The target is a bacterial GIY-YIG domain-containing protein: MFRHFYVYIIGNRNLTLYIGVTSNLVKRLFEHKNELVEGFSSKYKLHNLFYFEVFESVDEAIKREKQLKNWHREWKLNLIKKINPEFKDLYSEII

The starting binder is an antibody Fv: VH: QVQLVQSGAEVKKPGASVKVSCKAFGYNFIVSPIHWVRQAPGQGLEWVGWIFPATGQANYAQKFQGRVTMTRDTSISTAYMELSRLRSDDTAVYYCARLKIRHLNLDIWGQGTMVTVSS VL: DIQMTQSPSSVSASVGDRVTIACRASESILNFLNWYQQRPGKAPQLLIYAASSLQSGVPSRFSGSGSGTDFTLTINSLQPEDFATYYCQQSRKLPLTFGGGTKLEIK

Computed backbone of the complex, before any changes:
Amino acid sequence: MFRHFYVYIIGNRNLTLYIGVTSNLVKRLFEHKNELVEGFSSKYKLHNLFYFEVFESVDEAIKREKQLKNWHREWKLNLIKKINPEFKDLYSEII
Amino acid sequence: QVQLVQSGAEVKKPGASVKVSCKAFGYNFIVSPIHWVRQAPGQGLEWVGWIFPATGQANYAQKFQGRVTMTRDTSISTAYMELSRLRSDDTAVYYCARLKIRHLNLDIWGQGTMVTVSS
Amino acid sequence: DIQMTQSPSSVSASVGDRVTIACRASESILNFLNWYQQRPGKAPQLLIYAASSLQSGVPSRFSGSGSGTDFTLTINSLQPEDFATYYCQQSRKLPLTFGGGTKLEIK
Repeated sequence: MFRHFYVYIIGNRNLTLYIGVTSNLVKRLFEHKNELVEGFSSKYKLHNLFYFEVFESVDEAIKREKQLKNWHREWKLNLIKKINPEFKDLYSEII
Repeated sequence: QVQLVQSGAEVKKPGASVKVSCKAFGYNFIVSPIHWVRQAPGQGLEWVGWIFPATGQANYAQKFQGRVTMTRDTSISTAYMELSRLRSDDTAVYYCARLKIRHLNLDIWGQGTMVTVSS
Repeated sequence: DIQMTQSPSSVSASVGDRVTIACRASESILNFLNWYQQRPGKAPQLLIYAASSLQSGVPSRFSGSGSGTDFTLTINSLQPEDFATYYCQQSRKLPLTFGGGTKLEIK
């Protein structure tokens, strides 16, 4: 029951992207990095945090997650490039 | 090395506006939320609001809603707080502080900016 | 809004004393409780985060305890440099809220 919600984009070296939502960004990224989240992200080894947004409302966070999931791949890459043009793993910046 | 450096002291008349800057050094400004906290002379700490530099999204304490605007310029790693329609009870030191997302704490603070509102 | 109540508002103590400062939240904040030290004329500095975790560079004579609604900052073997005001602050919900502060005066 947290007031902070995060919509995040993770990927791999090939820039295969996954978008998720969580109330605990650091814990969720740890789970992705250790492949504890079954599905697409573990299949493609999506371990790097490329981008995230912060919300006070779970409804707004879910709405944004759904919006980004519907975006064209190039739009998602351009969004990331605005703040992370080198596609560095941002995980070290939040821990 | 890691630090937040704020603009200098301001003296304003009631009804004016003030814009305080907060420049970040030594860390990734874009992905670290910046909170603004003020302290009236001899008083405690009062939260004003916050901004997320990556998106520019900001939220304000209810008492400041409509009078405060928080912005940033990511090209120079600088956050801003503008407070309008100043009154004498806005006299305070205004701090910016970095939120560390892992444990939700304000681990780096700017030196503070004294804003004095007097006729 | 979550109200943070801090006691005492001031305390005088001698070097070497143990000082305990209490902080109470108006609703459960789990362990989302931070402690800050503010020396006169300076910005606050983080001492304790997550109720009991010591920030890097903070002397081990500082400790924090508690969870839920009741929290304590303890300073063991008080030193002259500990003259300051101490604030608790919750980060469970926005707005972030602070205790009223405890001014520690060294005799």

Numbering runs sequentially along each chain, not by an antibody scheme. The site centers on the target's strand residues Y6, F52, E53 and V54, with loop residues R3, H4 and E56 and the C-terminal E93, I94 and I95 also taking part. All structures and binding changes here come from computation, not from experiments. Each step edits the working design, the best so far.

What does heavy V31E + light K93Y do? Predicted binding is sharply reduced. Heavy V31 sits against target F52 and E93, and light K93 against target R3, but the variant has no reliable pose. A glutamate beside target E93 could be repelled, though the two edits cannot be separated.

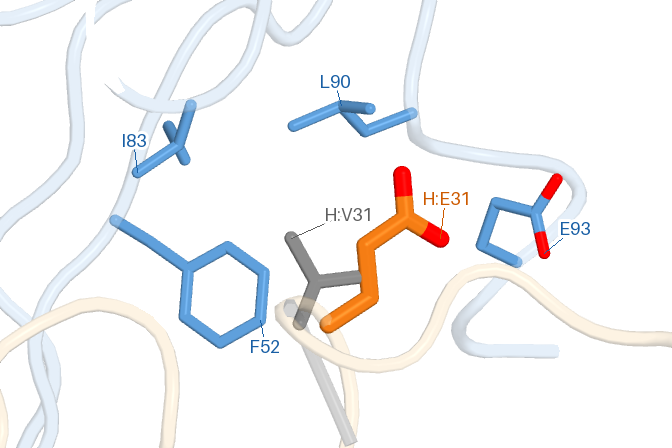
Heavy V31E overlaid on the earlier pose, with the old side chain gray, the new one orange, and target F52, I83, L90 and E93 blue. These views use one predicted model apiece and draw its polar contacts as dashes; the discussion ignores those that don't recur across predictions.

How about heavy V31R + heavy K100W? This ranks far lower, and its placement is uncertain. Arginine may be too long and polar for the valine's spot against target F52, while tryptophan replaces a lysine that hydrogen-bonds to the backbone of target E93.

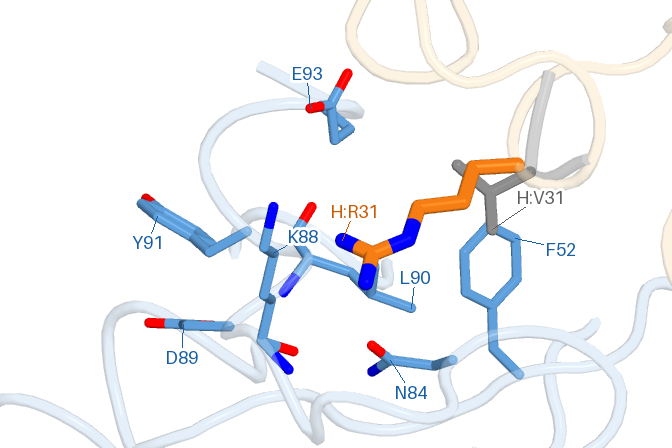
Heavy V31R overlaid on the earlier pose, near target F52, L90 and E93.

What happens with heavy K100L + light K93R + light L96Y? The set is computed to be strongly unfavorable. It replaces the lysines touching target E93 and R3 and adds a ring at light 96, which had no stable contact. With no trustworthy pose, the cause stays open.

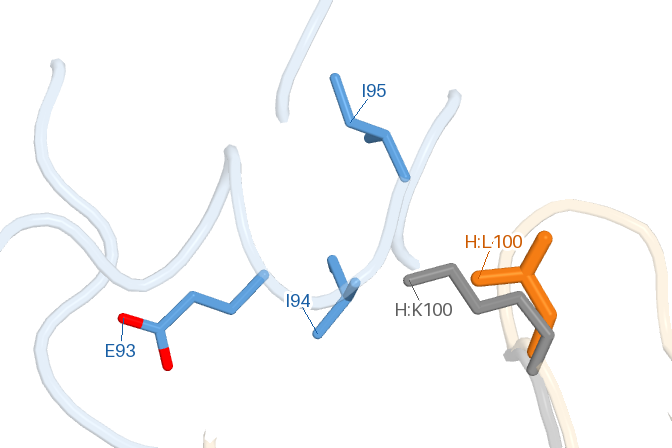
Heavy K100L with target E93, I94 and I95.

Where does heavy S32G + heavy W50L + light K93N land? It ranks far lower and cannot be placed with confidence. Heavy S32 only grazes target E93, and light K93 rests on target R3. Heavy W50 both covers target V54 and hydrogen-bonds to E56, so losing its indole is a plausible cost.

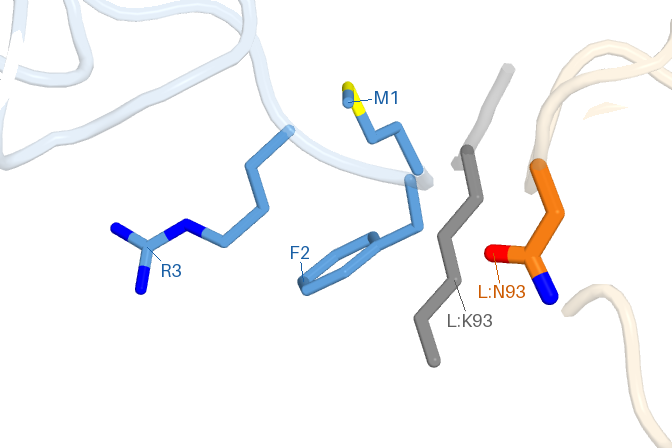
Light K93N with target M1, F2 and R3.

Does heavy K100S + heavy R102S + light K93E help? Predicted binding is reduced, and the pose is unclear. Heavy R102 lies along target V26 and I95 and pairs its backbone with that of I94. Serine could keep that bond but probably offers less packing, and the lysines at target E93 and R3 are replaced too.

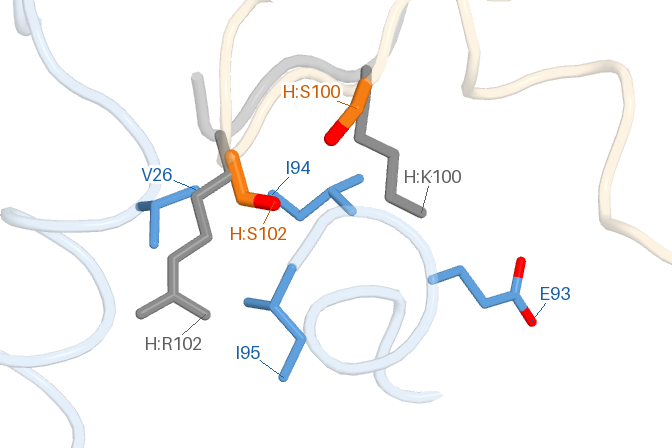
Heavy R102S and K100S with target V26, E93, I94 and I95.

What comes of heavy F52R + heavy R102S? The pair ranks far lower, without a dependable pose. Besides shortening heavy R102, it puts a charge where the heavy F52 ring lies across target F52, E53 and V54, a surface that likely suits a flat, nonpolar partner.

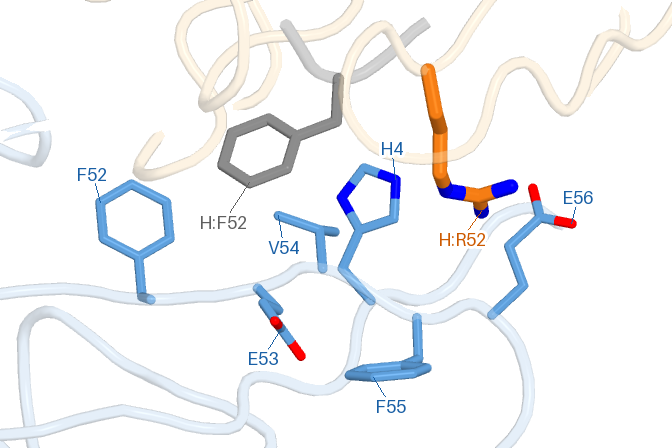
Heavy F52R with target F52, E53 and V54.

How does heavy K100L + heavy R102A + light L96Y fare? Predicted binding is about unchanged, so the edits are not kept. Heavy L100 trades the hydrogen bond to target E93 for contact with I95, and heavy V31 also loses E93. Heavy A102 gives up target V26 but keeps I95 and the backbone bond to I94, which needs no long side chain. Light Y96 gains packing and a hydrogen bond with target H4, perhaps offsetting the losses.

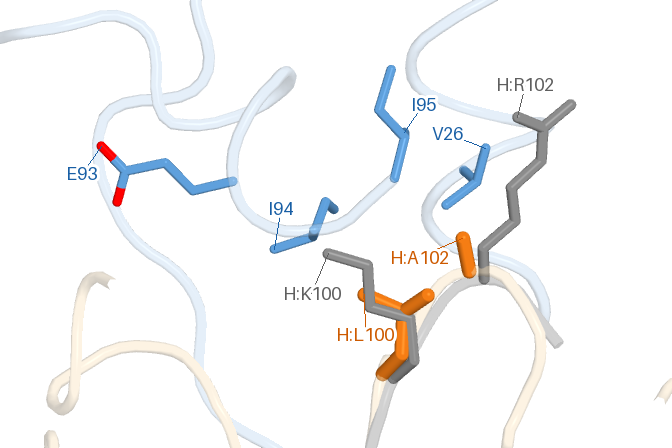
Heavy R102A and K100L with target V26, E93, I94 and I95.

And heavy K100H + light K93W + light L94D? This is computed to be highly unfavorable. Two flexible lysines become rings, and an acid replaces the leucine against target H4 and E56. The pose is too uncertain to show which matters.

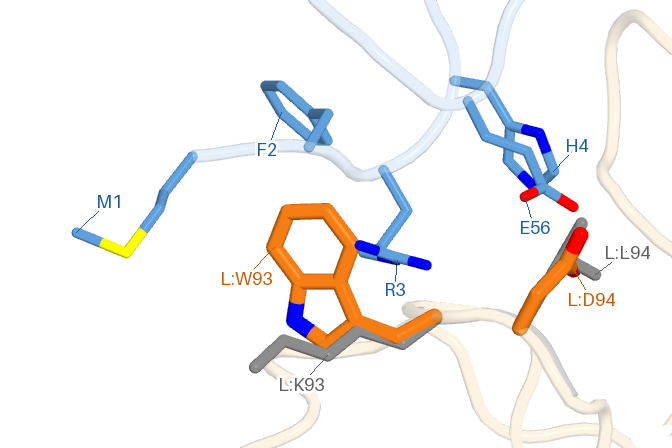
Light K93W and L94D overlaid on the earlier pose, near target R3, H4 and E56.

What about heavy N59D + light L94D? It ranks about level, and the starting sequence remains the working design. Light D94 exchanges the leucine's packing for a salt bridge with target R3. Both new aspartates sit near the negative target E56, however, which heavy N59 only brushed, so attraction and repulsion may cancel.

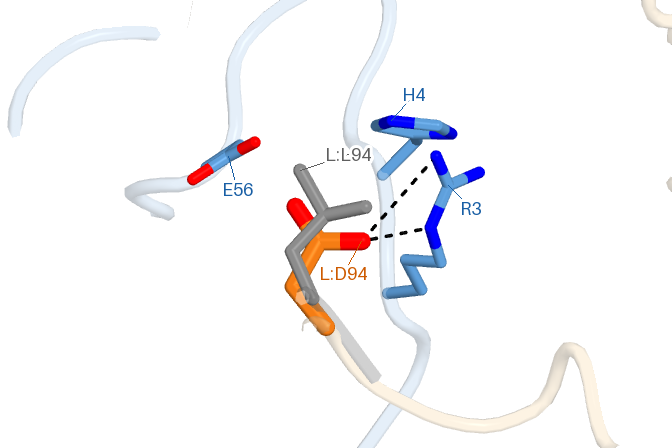
Light L94D with target R3, H4 and E56.

What follows from heavy N28L + light K93R + light L94S? Predicted binding is improved, and this becomes the working design. Heavy L28 still meets target E93, and light R93 still meets target R3. Light S94 replaces packing against target H4 and E56 with a hydrogen bond to E56. A neutral hydroxyl suits a carboxylate, though any of the three edits could contribute.

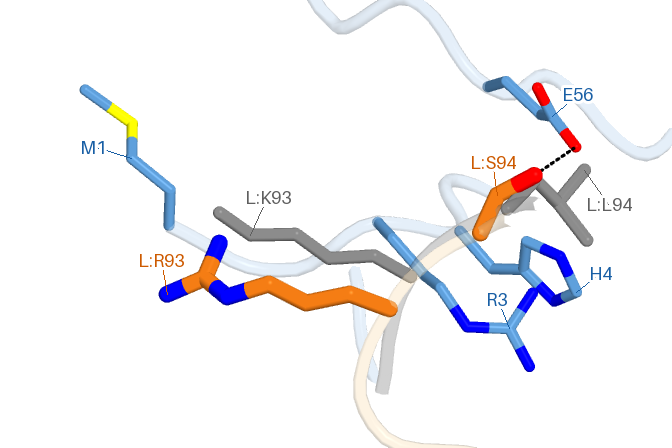
Light L94S and K93R with target M1, R3, H4 and E56.

How does heavy F52Y + heavy R102T + light S94M compare? It ranks far lower. Heavy Y52 keeps the ring's contacts and adds a hydrogen bond to the backbone of target F52. Heavy T102 bonds to the target I94 backbone but loses V26 and I95, light M94 swaps its bond to target E56 for packing on H4 and E56, and heavy V31 leaves target E93. These losses may outweigh the new bond.

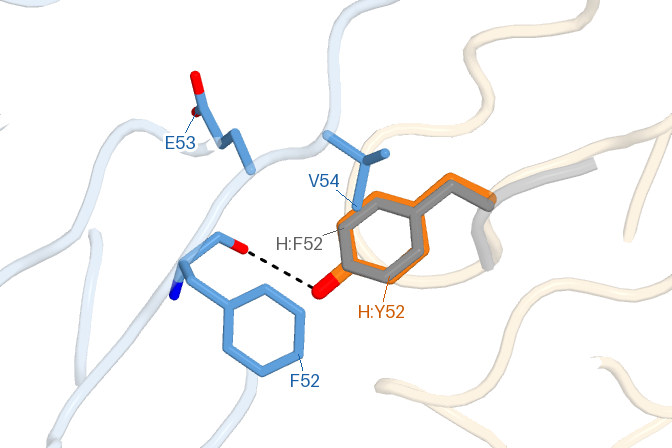
Heavy F52Y with target F52, E53 and V54.

Does heavy L28I + heavy V31L + light S91I change things? Predicted binding is greatly reduced. Heavy I28 stays on target E93, heavy L31 additionally reaches target L90, and light I91 finds target F2. Elsewhere, though, target I94 loses both its packing with heavy I101 and its backbone bond with heavy R102. The added bulk may shift CDR-H3.

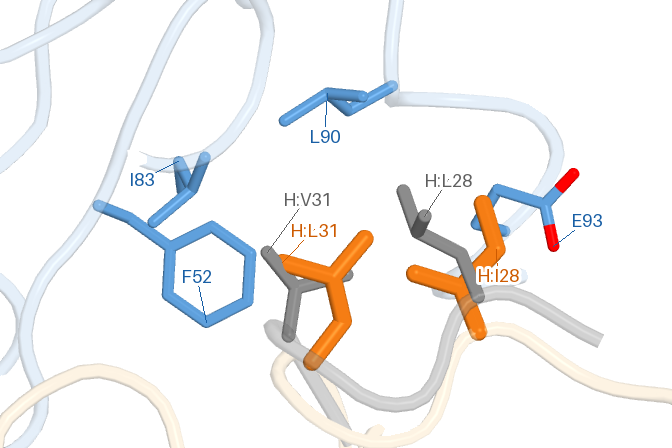
Heavy V31L and L28I with target F52, I83, L90 and E93.

What is the effect of heavy T55N + heavy K100L + light R92Y? It ranks higher, and all three edits are carried forward. Heavy N55 only skims target Y51 and E53, where threonine packed on E53, and heavy L100 drops the bond to target E93. Light Y92 brushes the target's N-terminus much as arginine did. Heavy V31 gains target I94, but heavy A54 loses target I83 and heavy R102 loses its backbone bond to target I94. These contacts do not readily explain the gain.

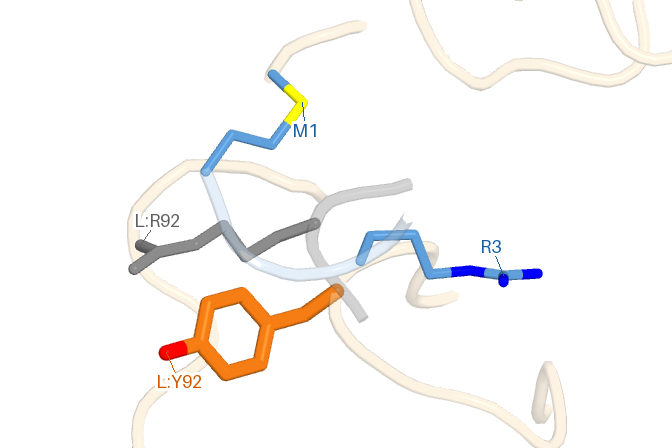
Light R92Y with target M1 and R3.

Where does heavy I101M + light Y92W + light S94E rank? Far lower, with no convincing pose. Methionine may fit target F52 and I94 less snugly than the branched heavy I101, and light 92 grows bulkier. Glutamate at light 94 also replaces a hydrogen-bond donor to target E56 with a like charge.

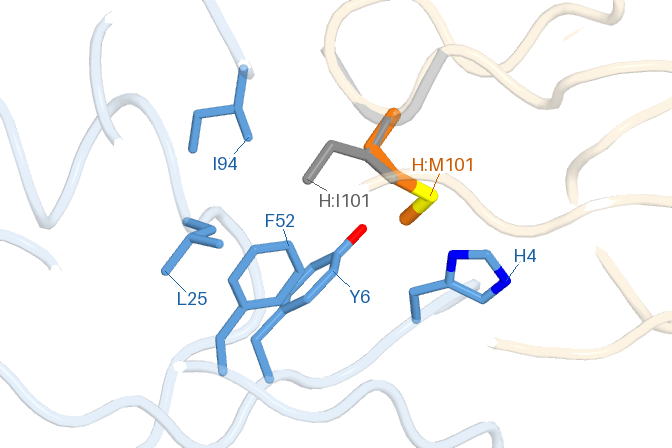
Heavy I101M overlaid on the earlier pose, near target Y6, F52 and I94.

What does heavy L28G + heavy F52L bring? It is computed to be very unfavorable, and the binding geometry is unresolved. Glycine removes the side chain resting on target E93. Leucine stays hydrophobic but probably covers target F52, E53 and V54 less well than a ring.

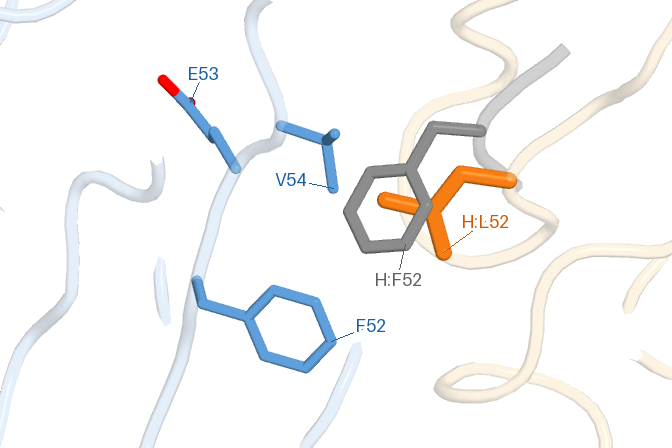
Heavy F52L with target F52, E53 and V54.

How does light F32M + light L96Y do? Predicted binding is improved, and both edits join the working design. Light F32 lay against target M1, whereas methionine just grazes H4. Light 96 moves from target R3 to pack against H4 and E56, hydrogen-bonding to the latter. Target H4 also gains packing from heavy L104 and a bond from the light S91 backbone, while heavy N59 loses its packing on target E56. Tyrosine's ring and hydroxyl seem well matched to this polar patch, though its effect is not isolated.

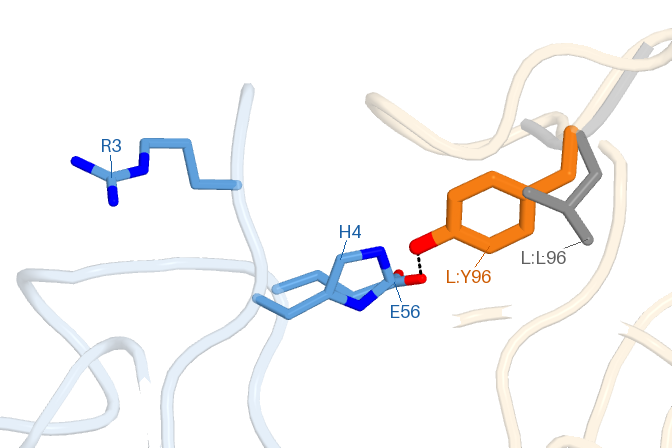
Light L96Y with target R3, H4 and E56.

The best design overall carries heavy N28L + T55N + K100L and light F32M + R92Y + K93R + L94S + L96Y. It ranks far higher than the start and has a confidently predicted interface.

Its sequence is: VH: QVQLVQSGAEVKKPGASVKVSCKAFGYLFIVSPIHWVRQAPGQGLEWVGWIFPANGQANYAQKFQGRVTMTRDTSISTAYMELSRLRSDDTAVYYCARLLIRHLNLDIWGQGTMVTVSS VL: DIQMTQSPSSVSASVGDRVTIACRASESILNMLNWYQQRPGKAPQLLIYAASSLQSGVPSRFSGSGSGTDFTLTINSLQPEDFATYYCQQSYRSPYTFGGGTKLEIK

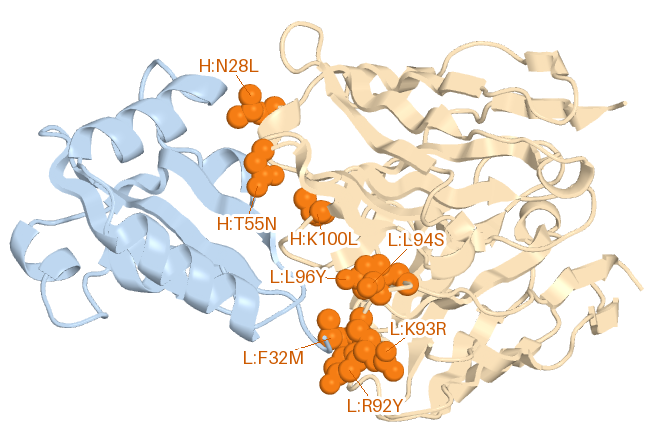
The final complex, with the target pale blue, the binder pale orange and the side chains that differ from the start as orange spheres.

For this target, the predictions favor a hydrophobic center built from the heavy chain: compact V31 and branched I101 against target F52 and I94, aromatic F52 across the target strand, and W50 on target V54 and E56. Every step that alters one of these ranks far lower, although always alongside other edits. Around them, heavy L28, I30 and R102 meet target E93, I83 and I95 respectively, while the hydrogen bond from heavy K100 appears dispensable.

On the light chain, the predictions favor neutral hydroxyl-bearing side chains: tyrosine at 96 for target H4 and E56, tyrosine at 92 against target R3, and a small serine at 94. Acids near target E56 bring no predicted gain. The changes to avoid are added charge or bulk at heavy 31 and loss of the rings at heavy 50 and 52.